Target, a DinB family protein from Cyclobacteriaceae: MNLQNKENWIEKMETLVEEQLETSTKIFQNLAEEALIFSDSGNWSITACLDHLNSYAAFYLPRIKKVLESSKSEKDTSSIRLSWIGSYFINMMKPVENGKKFKAIKKHYPNVQNAAPYQIVAEFIDYLEEIQEILLKARGKDLNKGSISSSISSLVLLRPCDAIEFLLVHNQRHVIQAKYQLKAYQDLHPKKKEN

Starting nanobody: QVQLVESGGGSVQAGGSLRLSCAASGSTDSIAIMGWFRQAPGKEREGVAALLRIFEPTYYADSVKGRFTVSLDNAKNTVYLQMNSLKPEDTALYYCAAARKSNIDPFDLSDYDYWGQGTQVTVSA

In silico complex, binder last:
Amino acid sequence: MNLQNKENWIEKMETLVEEQLETSTKIFQNLAEEALIFSDSGNWSITACLDHLNSYAAFYLPRIKKVLESSKSEKDTSSIRLSWIGSYFINMMKPVENGKKFKAIKKHYPNVQNAAPYQIVAEFIDYLEEIQEILLKARGKDLNKGSISSSISSLVLLRPCDAIEFLLVHNQRHVIQAKYQLKAYQDLHPKKKEN
Amino acid sequence: QVQLVESGGGSVQAGGSLRLSCAASGSTDSIAIMGWFRQAPGKEREGVAALLRIFEPTYYADSVKGRFTVSLDNAKNTVYLQMNSLKPEDTALYYCAAARKSNIDPFDLSDYDYWGQGTQVTVSA
């Protein structure tokens, strides 16, 4: 099993969310609407990527919080033990180990036809801040106990640590994808003033 | 309730192959993980292989990686263990087990809800 020091694991998760938050507040939030909705054939726009991620956060964050709130305080949980299934799904989201595109399930497919792009970015930022709050409280909680049903199937259960890391790694995959769309837009608009 | 019935055990010379089967019956829709365990005389029961029924990812003990393959026939509710390149140290009573929770350690015996009665595998030098 995938055994890790709890504080080191939390610091890694905090680093991920801080990087995603910095990208969102310093870059995505400051882009013109045209850049946020830009999509070339077959690729999601920045807005579509973030709407997809917001759908995951909307599903998982309430469930994670519920399990952690019902958890008894701490005690001697100085380690993180990702489940075998949690590790499988986390690894599937990493770009290097999985060269295949993974199709979004229908529940999480983005719907941006009539969306407000800046609202979607603001919503993502709000979810990232919510994850930061969860991580602050996580230091006092046993993250190896509890069960969270996945959005894929009720037969697939995740531990709180599985769900948190999955969410942040999946976020990172699509934040990277969104950055590629920004690059594509910038290549077509060489004097674009963006940050 | 779930019933598990193993079959396919027997005697074989080292280097040989056997295929174990585990037929599940009853309320099998609630089963997330199917696993294989073994117990040699005088030793504790240990995990051999496990499979999640969704997407069928697999997990193996280091001692059997590359030699054993677990697979599932969902239509028959049957999990298989193909054992190739058998060694005398593979001699054991082999058990099929099933768990309703997927967020478990696949080789922790206490995480499995249902157990078969076992099938003997004997590998002679």
């Amino acid at each position: 099993m995938n055994l890790q020091n709890k504080e080191n694991w939390i610091e890694k998760m905090e680093t991920l969310v801080e990087e995603q938050l910095e990208t969102s507040t310093k870059i995505f939030q400051n882009l013109a609407e045209e850049a946020l909705i830009f999509s070339d054939s077959g690729n999601w726009s920045i807005t579509a990527c973030l709407d997809h991620l917001n759908s995951y956060a909307a599903f998982y964050l309430p469930r994670i919080k519920k399990v952690l709130e019902s958890s008894k305080s701490e005690k001697d949980t100085s380690s993180i033990r990702l489940s075998w299934i949690g590790s499988y799904f986390i690894n599937m989201m990493k770009p290097v180990e999985n060269g295949k595109k993974f199709k979004a399930i229908k529940k999480h497919y983005p719907n941006v036809q009539n969306a407000a792009p800046y609202q979607i970015v603001a919503e993502f930022i709000d979810y990232l801040e919510e994850i930061q709050e969860i991580l602050l409280k996580a230091r006092g909680k046993d993250l190896n106990k509890g069960s969270i049903s996945s959005s894929i199937s009720s037969l697939v259960l995740l531990r709180p640590c599985d769900a948190i890391e999955f969410l942040l790694v999946h976020n990172q995959r699509h934040v990277i994808q969104a950055k590629y769309q920004l690059k594509a837009y910038q290549d077509l608009h060489p004097k674009k003033k963006e940050n | 309730q779930v019933q598990l019935v193993e079959s396919g055990g027997g005697s074989v010379q080292a280097g040989g192959s056997l295929r174990l089967s585990c037929a599940a019956s009853g309320s099998t829709d609630s089963i997330a993980i199917m696993g294989w365990f073994r117990q040699a005389p005088g030793k504790e029961r240990e995990g051999v292989a496990a499979l999640l029924r969704i997407f069928e990812p697999t997990y193996y003990a280091d001692s059997v990686k590359g030699r054993f393959t677990v697979s599932l026939d969902n239509a028959k509710n049957t999990v298989y263990l193909q054992m190739n390149s058998l060694k005398p140290e593979d001699t054991a009573l082999y058990y099929c087990a099933a768990a309703r929770k997927s967020n478990i350690d696949p080789f922790d015996l206490s995480d499995y809800d249902y157990w078969g009665q076992g099938t003997q595998v004997t590998v002679s030098a």

The site combined a helical patch of the target (Trp84, Ile85, Tyr88, Phe89) with loop residues Met1, Ser83, Gly146, Ser147 and Ile152 to Arg159. The nanobody's CDR2 lay mainly against the helix and CDR3 mainly against the loops. Numbering runs sequentially along each chain, without an antibody scheme. All structures and changes in binding described here were computed, not measured. Each step mutated the reference, the best nanobody up to that point.

Step 1, Ala50→Trp, enlarged a CDR2 residue resting on the target's Trp84. Predicted binding was weaker. The variant could not be placed reliably, perhaps because a second indole found no room where a methyl group had fitted.

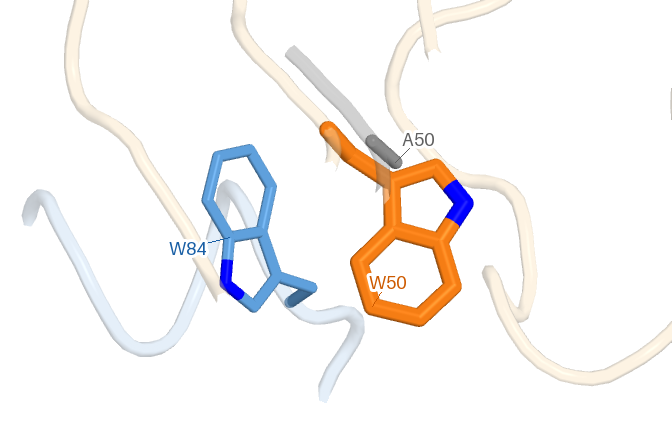
Ala50→Trp beside target Trp84, with the old side chain gray, the new one orange and the target's residues blue. These views use one predicted model apiece and draw its polar contacts as dashes; the text follows the consensus of the predictions, so the two can differ.

Step 2 made Phe55→Tyr + Asp105→Trp. Phe55 had lain against the target's Phe89 and Ile152, and Asp105 against its Met1. The pair gave a predicted loss and an uncertain binding position. Either a hydroxyl in a greasy patch or the bulk at 105 could have been responsible.

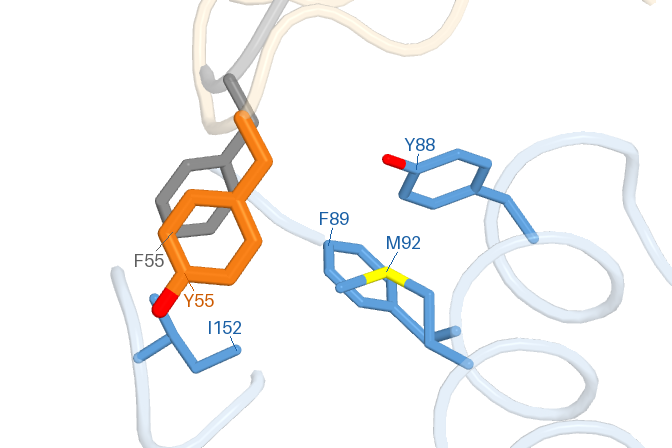
Phe55→Tyr near target Tyr88, Phe89, Met92 and Ile152.

Step 3, Met34→Val + Leu109→Pro, changed two residues with no lasting hold on the target. Predicted binding was essentially unchanged, and the reference stayed. Neither replacement engaged the target, and Ala50 lost contact with target Trp84 at no evident cost.

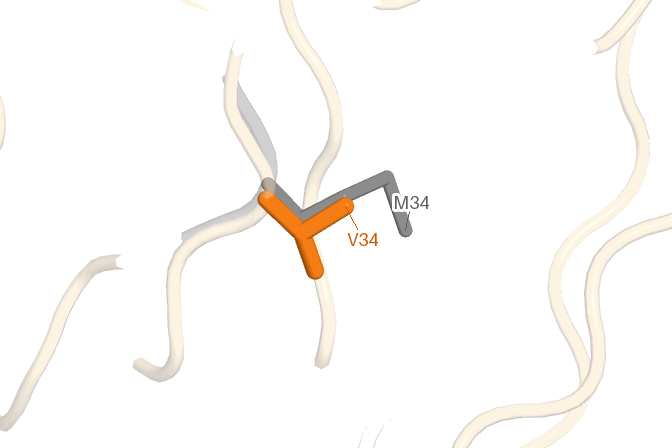
Met34→Val, with no target residue close enough to draw.

Step 4 was Asn103→Pro + Ile104→Phe in CDR3. Asn103 had hydrogen-bonded to the target's Gly146, Ser147 and Arg159 and leaned on its Leu157 to Arg159, while Ile104 only grazed its Met1, Ser83, Trp84 and Arg159. The predicted gain was large, and this variant became the reference. Pro103 made no consistent contact, but Phe104 took over much of Asn103's place, against target Ser83, Ser147, Leu157, Leu158 and Arg159. Lys101 also gained contacts with target Ser154 and Leu155. The ring probably filled this pocket better, and proline may have stiffened the loop, but their shares could not be separated.

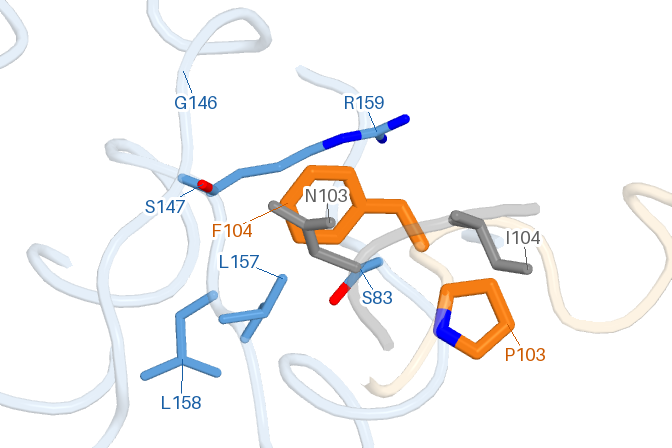
Asn103→Pro + Ile104→Phe among target Ser83, Gly146, Ser147 and Leu157 to Arg159.

In step 5, Ser102→Glu replaced a serine hydrogen-bonded to the backbone of the target's Leu155 and Leu157. This made a much poorer predicted binder, with no dependable docking. A long, charged side chain probably could not reproduce the hydroxyl's close approach to the backbone.

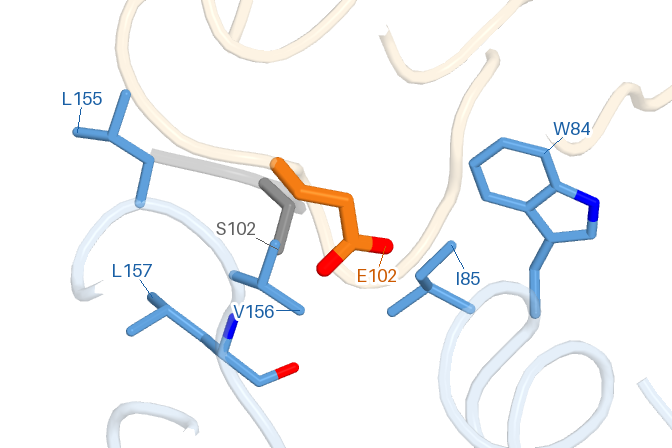
Ser102→Glu near target Trp84, Ile85 and Leu155 to Leu157.

Step 6 combined Thr58→Asn + Phe104→Trp. Thr58 had only brushed the target's Trp84, whereas Phe104 occupied the pocket beside its Leu157 to Arg159. A large predicted loss followed, and the complex was no longer well defined. Tryptophan may have been too big, although Asn58 could have contributed.

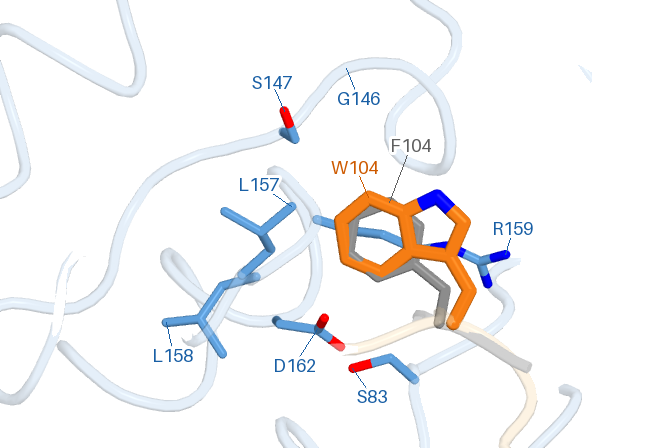
Phe104→Trp near target Ser83, Ser147, Leu157 to Arg159 and Asp162.

Step 7, Ile54→Trp + Pro57→His, altered CDR2, where Ile54 had skimmed the target's Ile152, Ser153 and Val156, and Pro57 sat on its Trp84 and Tyr88. Predicted binding was much weaker. Trp54 reached target Ser153, Leu155 and Val156, and His57 kept proline's partners, but Ala32, Leu52 and Lys101 each lost a contact with that target loop. The larger residues may have displaced better interactions.

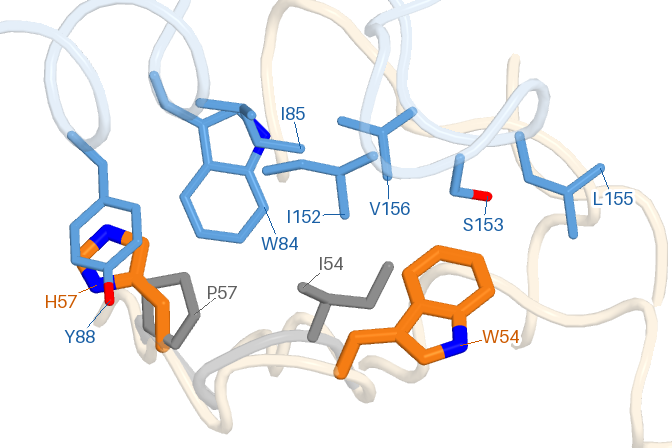
Ile54→Trp + Pro57→His near target Trp84, Tyr88, Ser153, Leu155 and Val156.

Step 8 made Phe104→Asn alone, removing the ring from between the target's Ser83, Ser147 and Leu157 to Arg159. The result was a large predicted loss. Asn104 retained only target Ser83 and Arg159, suggesting that the ring's contact with Ser147 and the two leucines mattered.

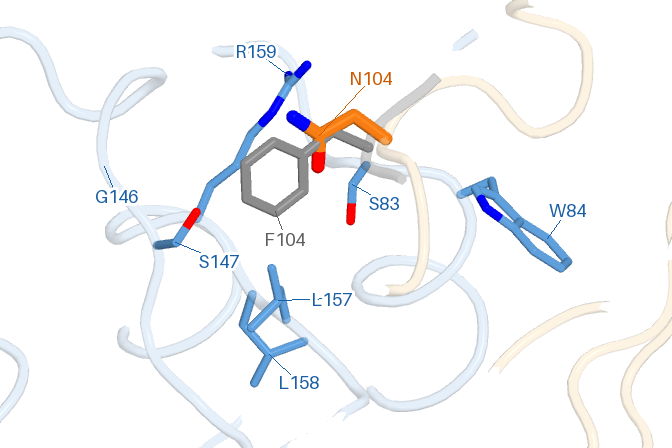
Phe104→Asn among target Ser83, Trp84, Ser147 and Leu157 to Arg159.

Step 9 was Tyr59→Asn + Ser102→Asp. Tyr59 had rested against the target's Trp84, and Ser102 had bonded to its loop backbone. The variant was a far poorer predicted binder and could not be positioned with confidence. As with glutamate, a carboxylate at 102 probably fitted badly, though losing the tyrosine ring may also have hurt.

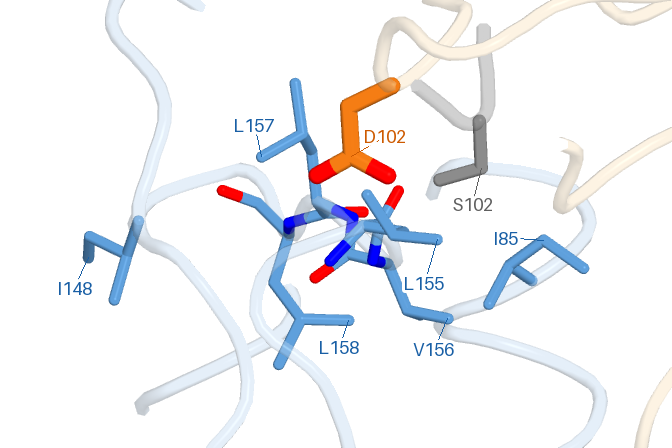
Ser102→Asp, overlaid on the reference pose, near target Ile85, Ile148 and Leu155 to Leu158.

In step 10, Leu52→Ile reshaped a side chain touching the target's Trp84, Ile85 and Val156. Predicted binding weakened. Ile52 kept the first two but missed Val156, so leucine's branching farther from the backbone seemed better suited to bridging helix and loop.

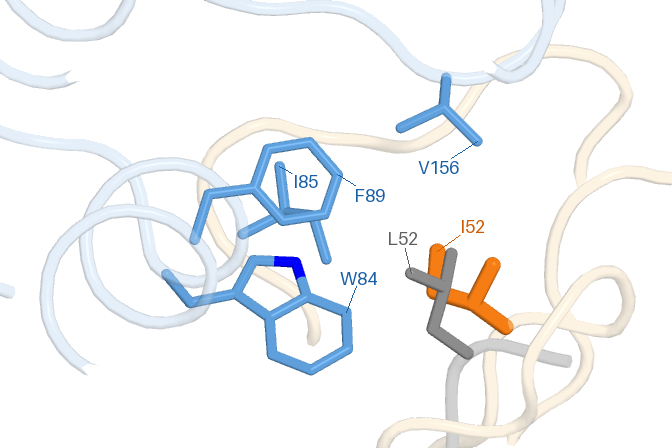
Leu52→Ile near target Trp84, Ile85, Phe89 and Val156.

Step 11 paired Ile33→Leu + Phe104→Tyr, at residues contacting the target's Trp84 and its Leu157 to Arg159 pocket, respectively. The predicted loss was large. Leu33 still met Trp84, and Tyr104 added hydrogen bonds to target Gly146 and Ser147. Those bonds may not have repaid the cost of burying a hydroxyl, but Leu33 could equally have been at fault.

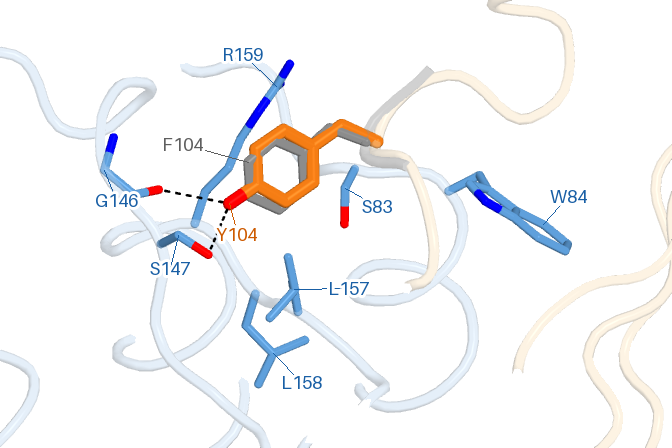
Phe104→Tyr among target Ser83, Gly146, Ser147 and Leu157 to Arg159.

Step 12, Ser30→Leu + Arg100→Phe, changed two residues at the fringe of the target's Leu155. The outcome was a poorer predicted binder. Both replacements remained peripheral, and the contacts did not explain the decline.

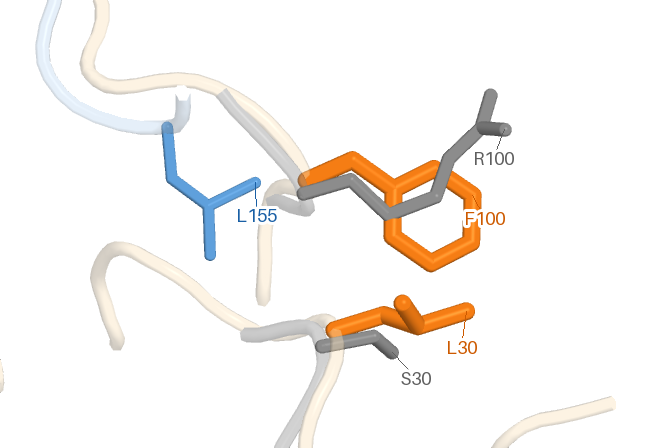
Ser30→Leu + Arg100→Phe beside target Leu155.

Step 13 made Ile33→Arg + Phe104→Leu, again changing the residues against the target's Trp84 and in its loop pocket. Predicted binding was far weaker, with no trustworthy arrangement of the complex. A bulky charge beside Trp84, an underfilled pocket, or both could have accounted for it.

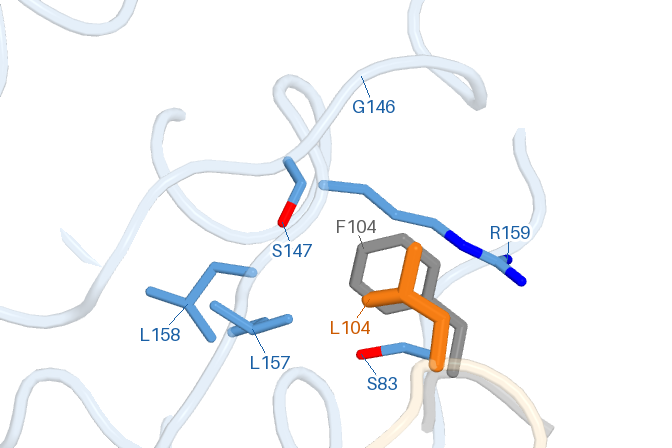
Phe104→Leu near target Ser83, Gly146, Ser147 and Leu157 to Arg159.

In step 14, Ala32→Lys lengthened a CDR1 residue lying on the target's Leu155. It brought a large predicted loss and left the docking unresolved. This close, nonpolar contact probably had no space for a long, charged chain.

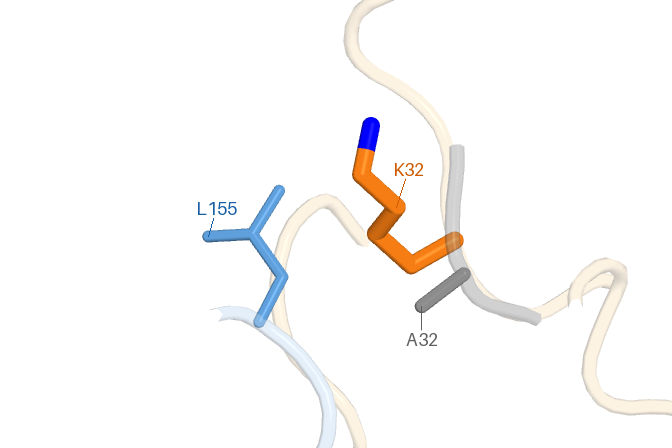
Ala32→Lys beside target Leu155.

Step 15 made Ser30→Leu by itself, at the edge of the target's Leu155. Predicted binding held about level, and the mutation was not kept. Leu30 made only glancing contact, and its neutrality pointed to Arg100→Phe as the likelier cause of the loss in step 12.

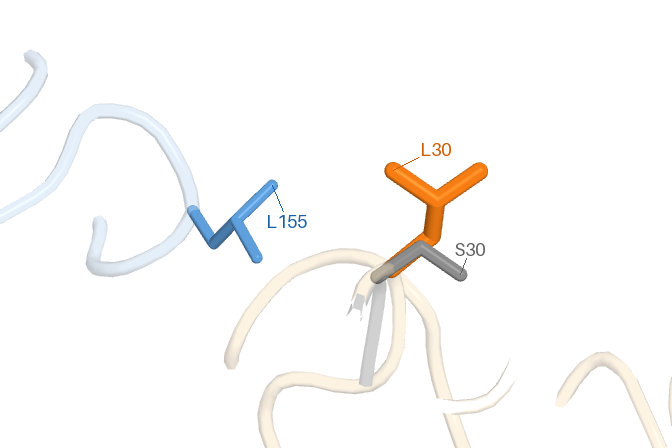
Ser30→Leu beside target Leu155.

Step 16 was Pro57→Glu + Phe104→Gly. The proline had sat on the target's Trp84 and Tyr88, and the phenylalanine in its loop pocket. This was a much poorer predicted binder, without a settled position on the target. Emptying the pocket and putting a charge against aromatic rings were both plausible causes.

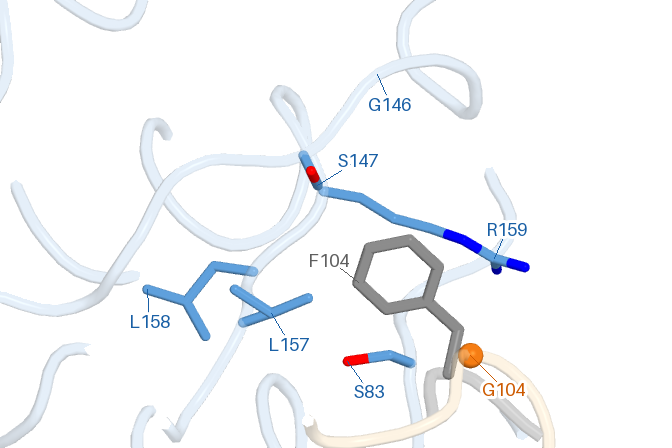
Phe104→Gly, overlaid on the reference pose, near target Ser83, Ser147 and Leu157 to Arg159.

Step 17, Ile33→Thr, put a smaller, more polar residue where isoleucine had pressed on the target's Trp84. Predicted binding was stronger, and the variant became the reference. Thr33 only brushed Trp84, and Pro57 lost its contact there. The contacts offered no clear explanation, though threonine may have eased crowding around the indole.

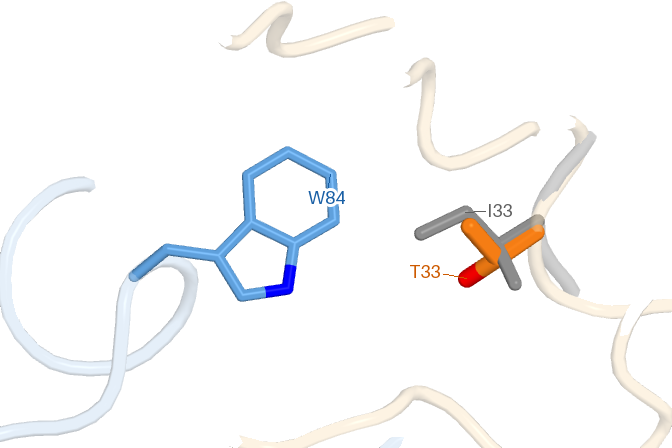
Ile33→Thr beside target Trp84.

Step 18 made Asp29→Ser + Phe104→Ile. Asp29 had grazed the target's Leu155, while Phe104 filled the pocket and now shared a backbone hydrogen bond with target Trp84. The pair produced a predicted loss. Ser29 stayed marginal, and Ile104 kept target Leu157 to Arg159 but lost Ser83, Ser147 and the hydrogen bond, making incomplete filling the likelier cause.

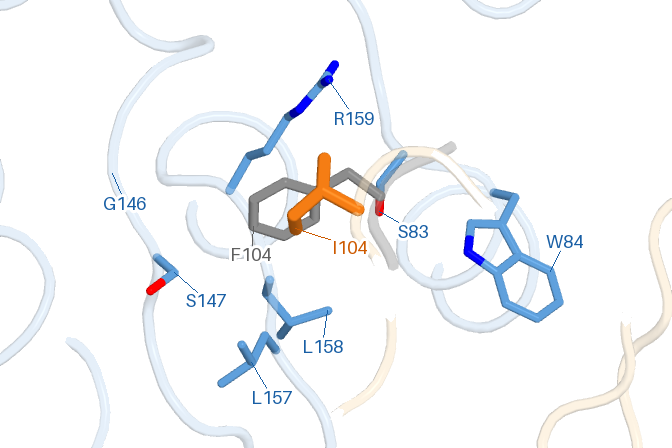
Phe104→Ile among target Ser83, Trp84, Ser147 and Leu157 to Arg159.

The best design carried Ile33→Thr + Asn103→Pro + Ile104→Phe. It was a far better predicted binder than the start, with a confidently modelled interface.

Its sequence: QVQLVESGGGSVQAGGSLRLSCAASGSTDSIATMGWFRQAPGKEREGVAALLRIFEPTYYADSVKGRFTVSLDNAKNTVYLQMNSLKPEDTALYYCAAARKSPFDPFDLSDYDYWGQGTQVTVSA

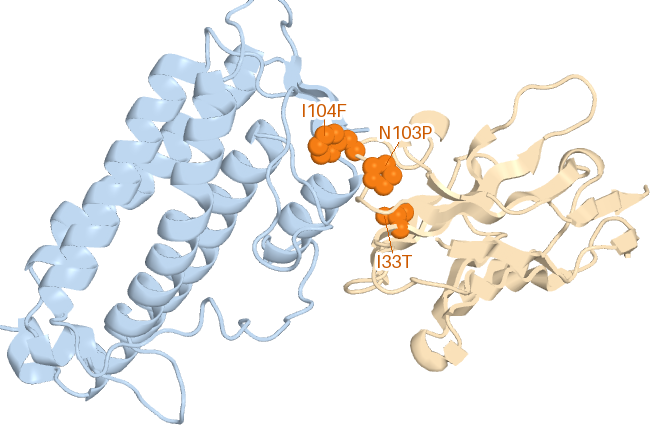
The whole final complex, target pale blue and nanobody pale orange, with side chains that differ from the start as orange spheres.

For this target, the predictions favored a phenylalanine at nanobody position 104, following Pro103, in the pocket formed by target Ser83, Ser147 and Leu157 to Arg159. Every variant that replaced it fared worse, although only asparagine was tested alone. They also favored serine at 102 for bonding to the target's loop backbone, leucine at 52 to bridge target Ile85 and Val156, small side chains at 32 and 50, and threonine over isoleucine at 33. The nanobody's Phe55, Pro57, Tyr59 and Pro106 covered the target's aromatic helix face and Lys101 lay along its Leu155 and Leu157, though none was tested singly. The predictions argued against acids at 102, bulk or charge at the snug alanine positions, and hydrophobic additions at the rim, where positions 30 and 100 offered no gain.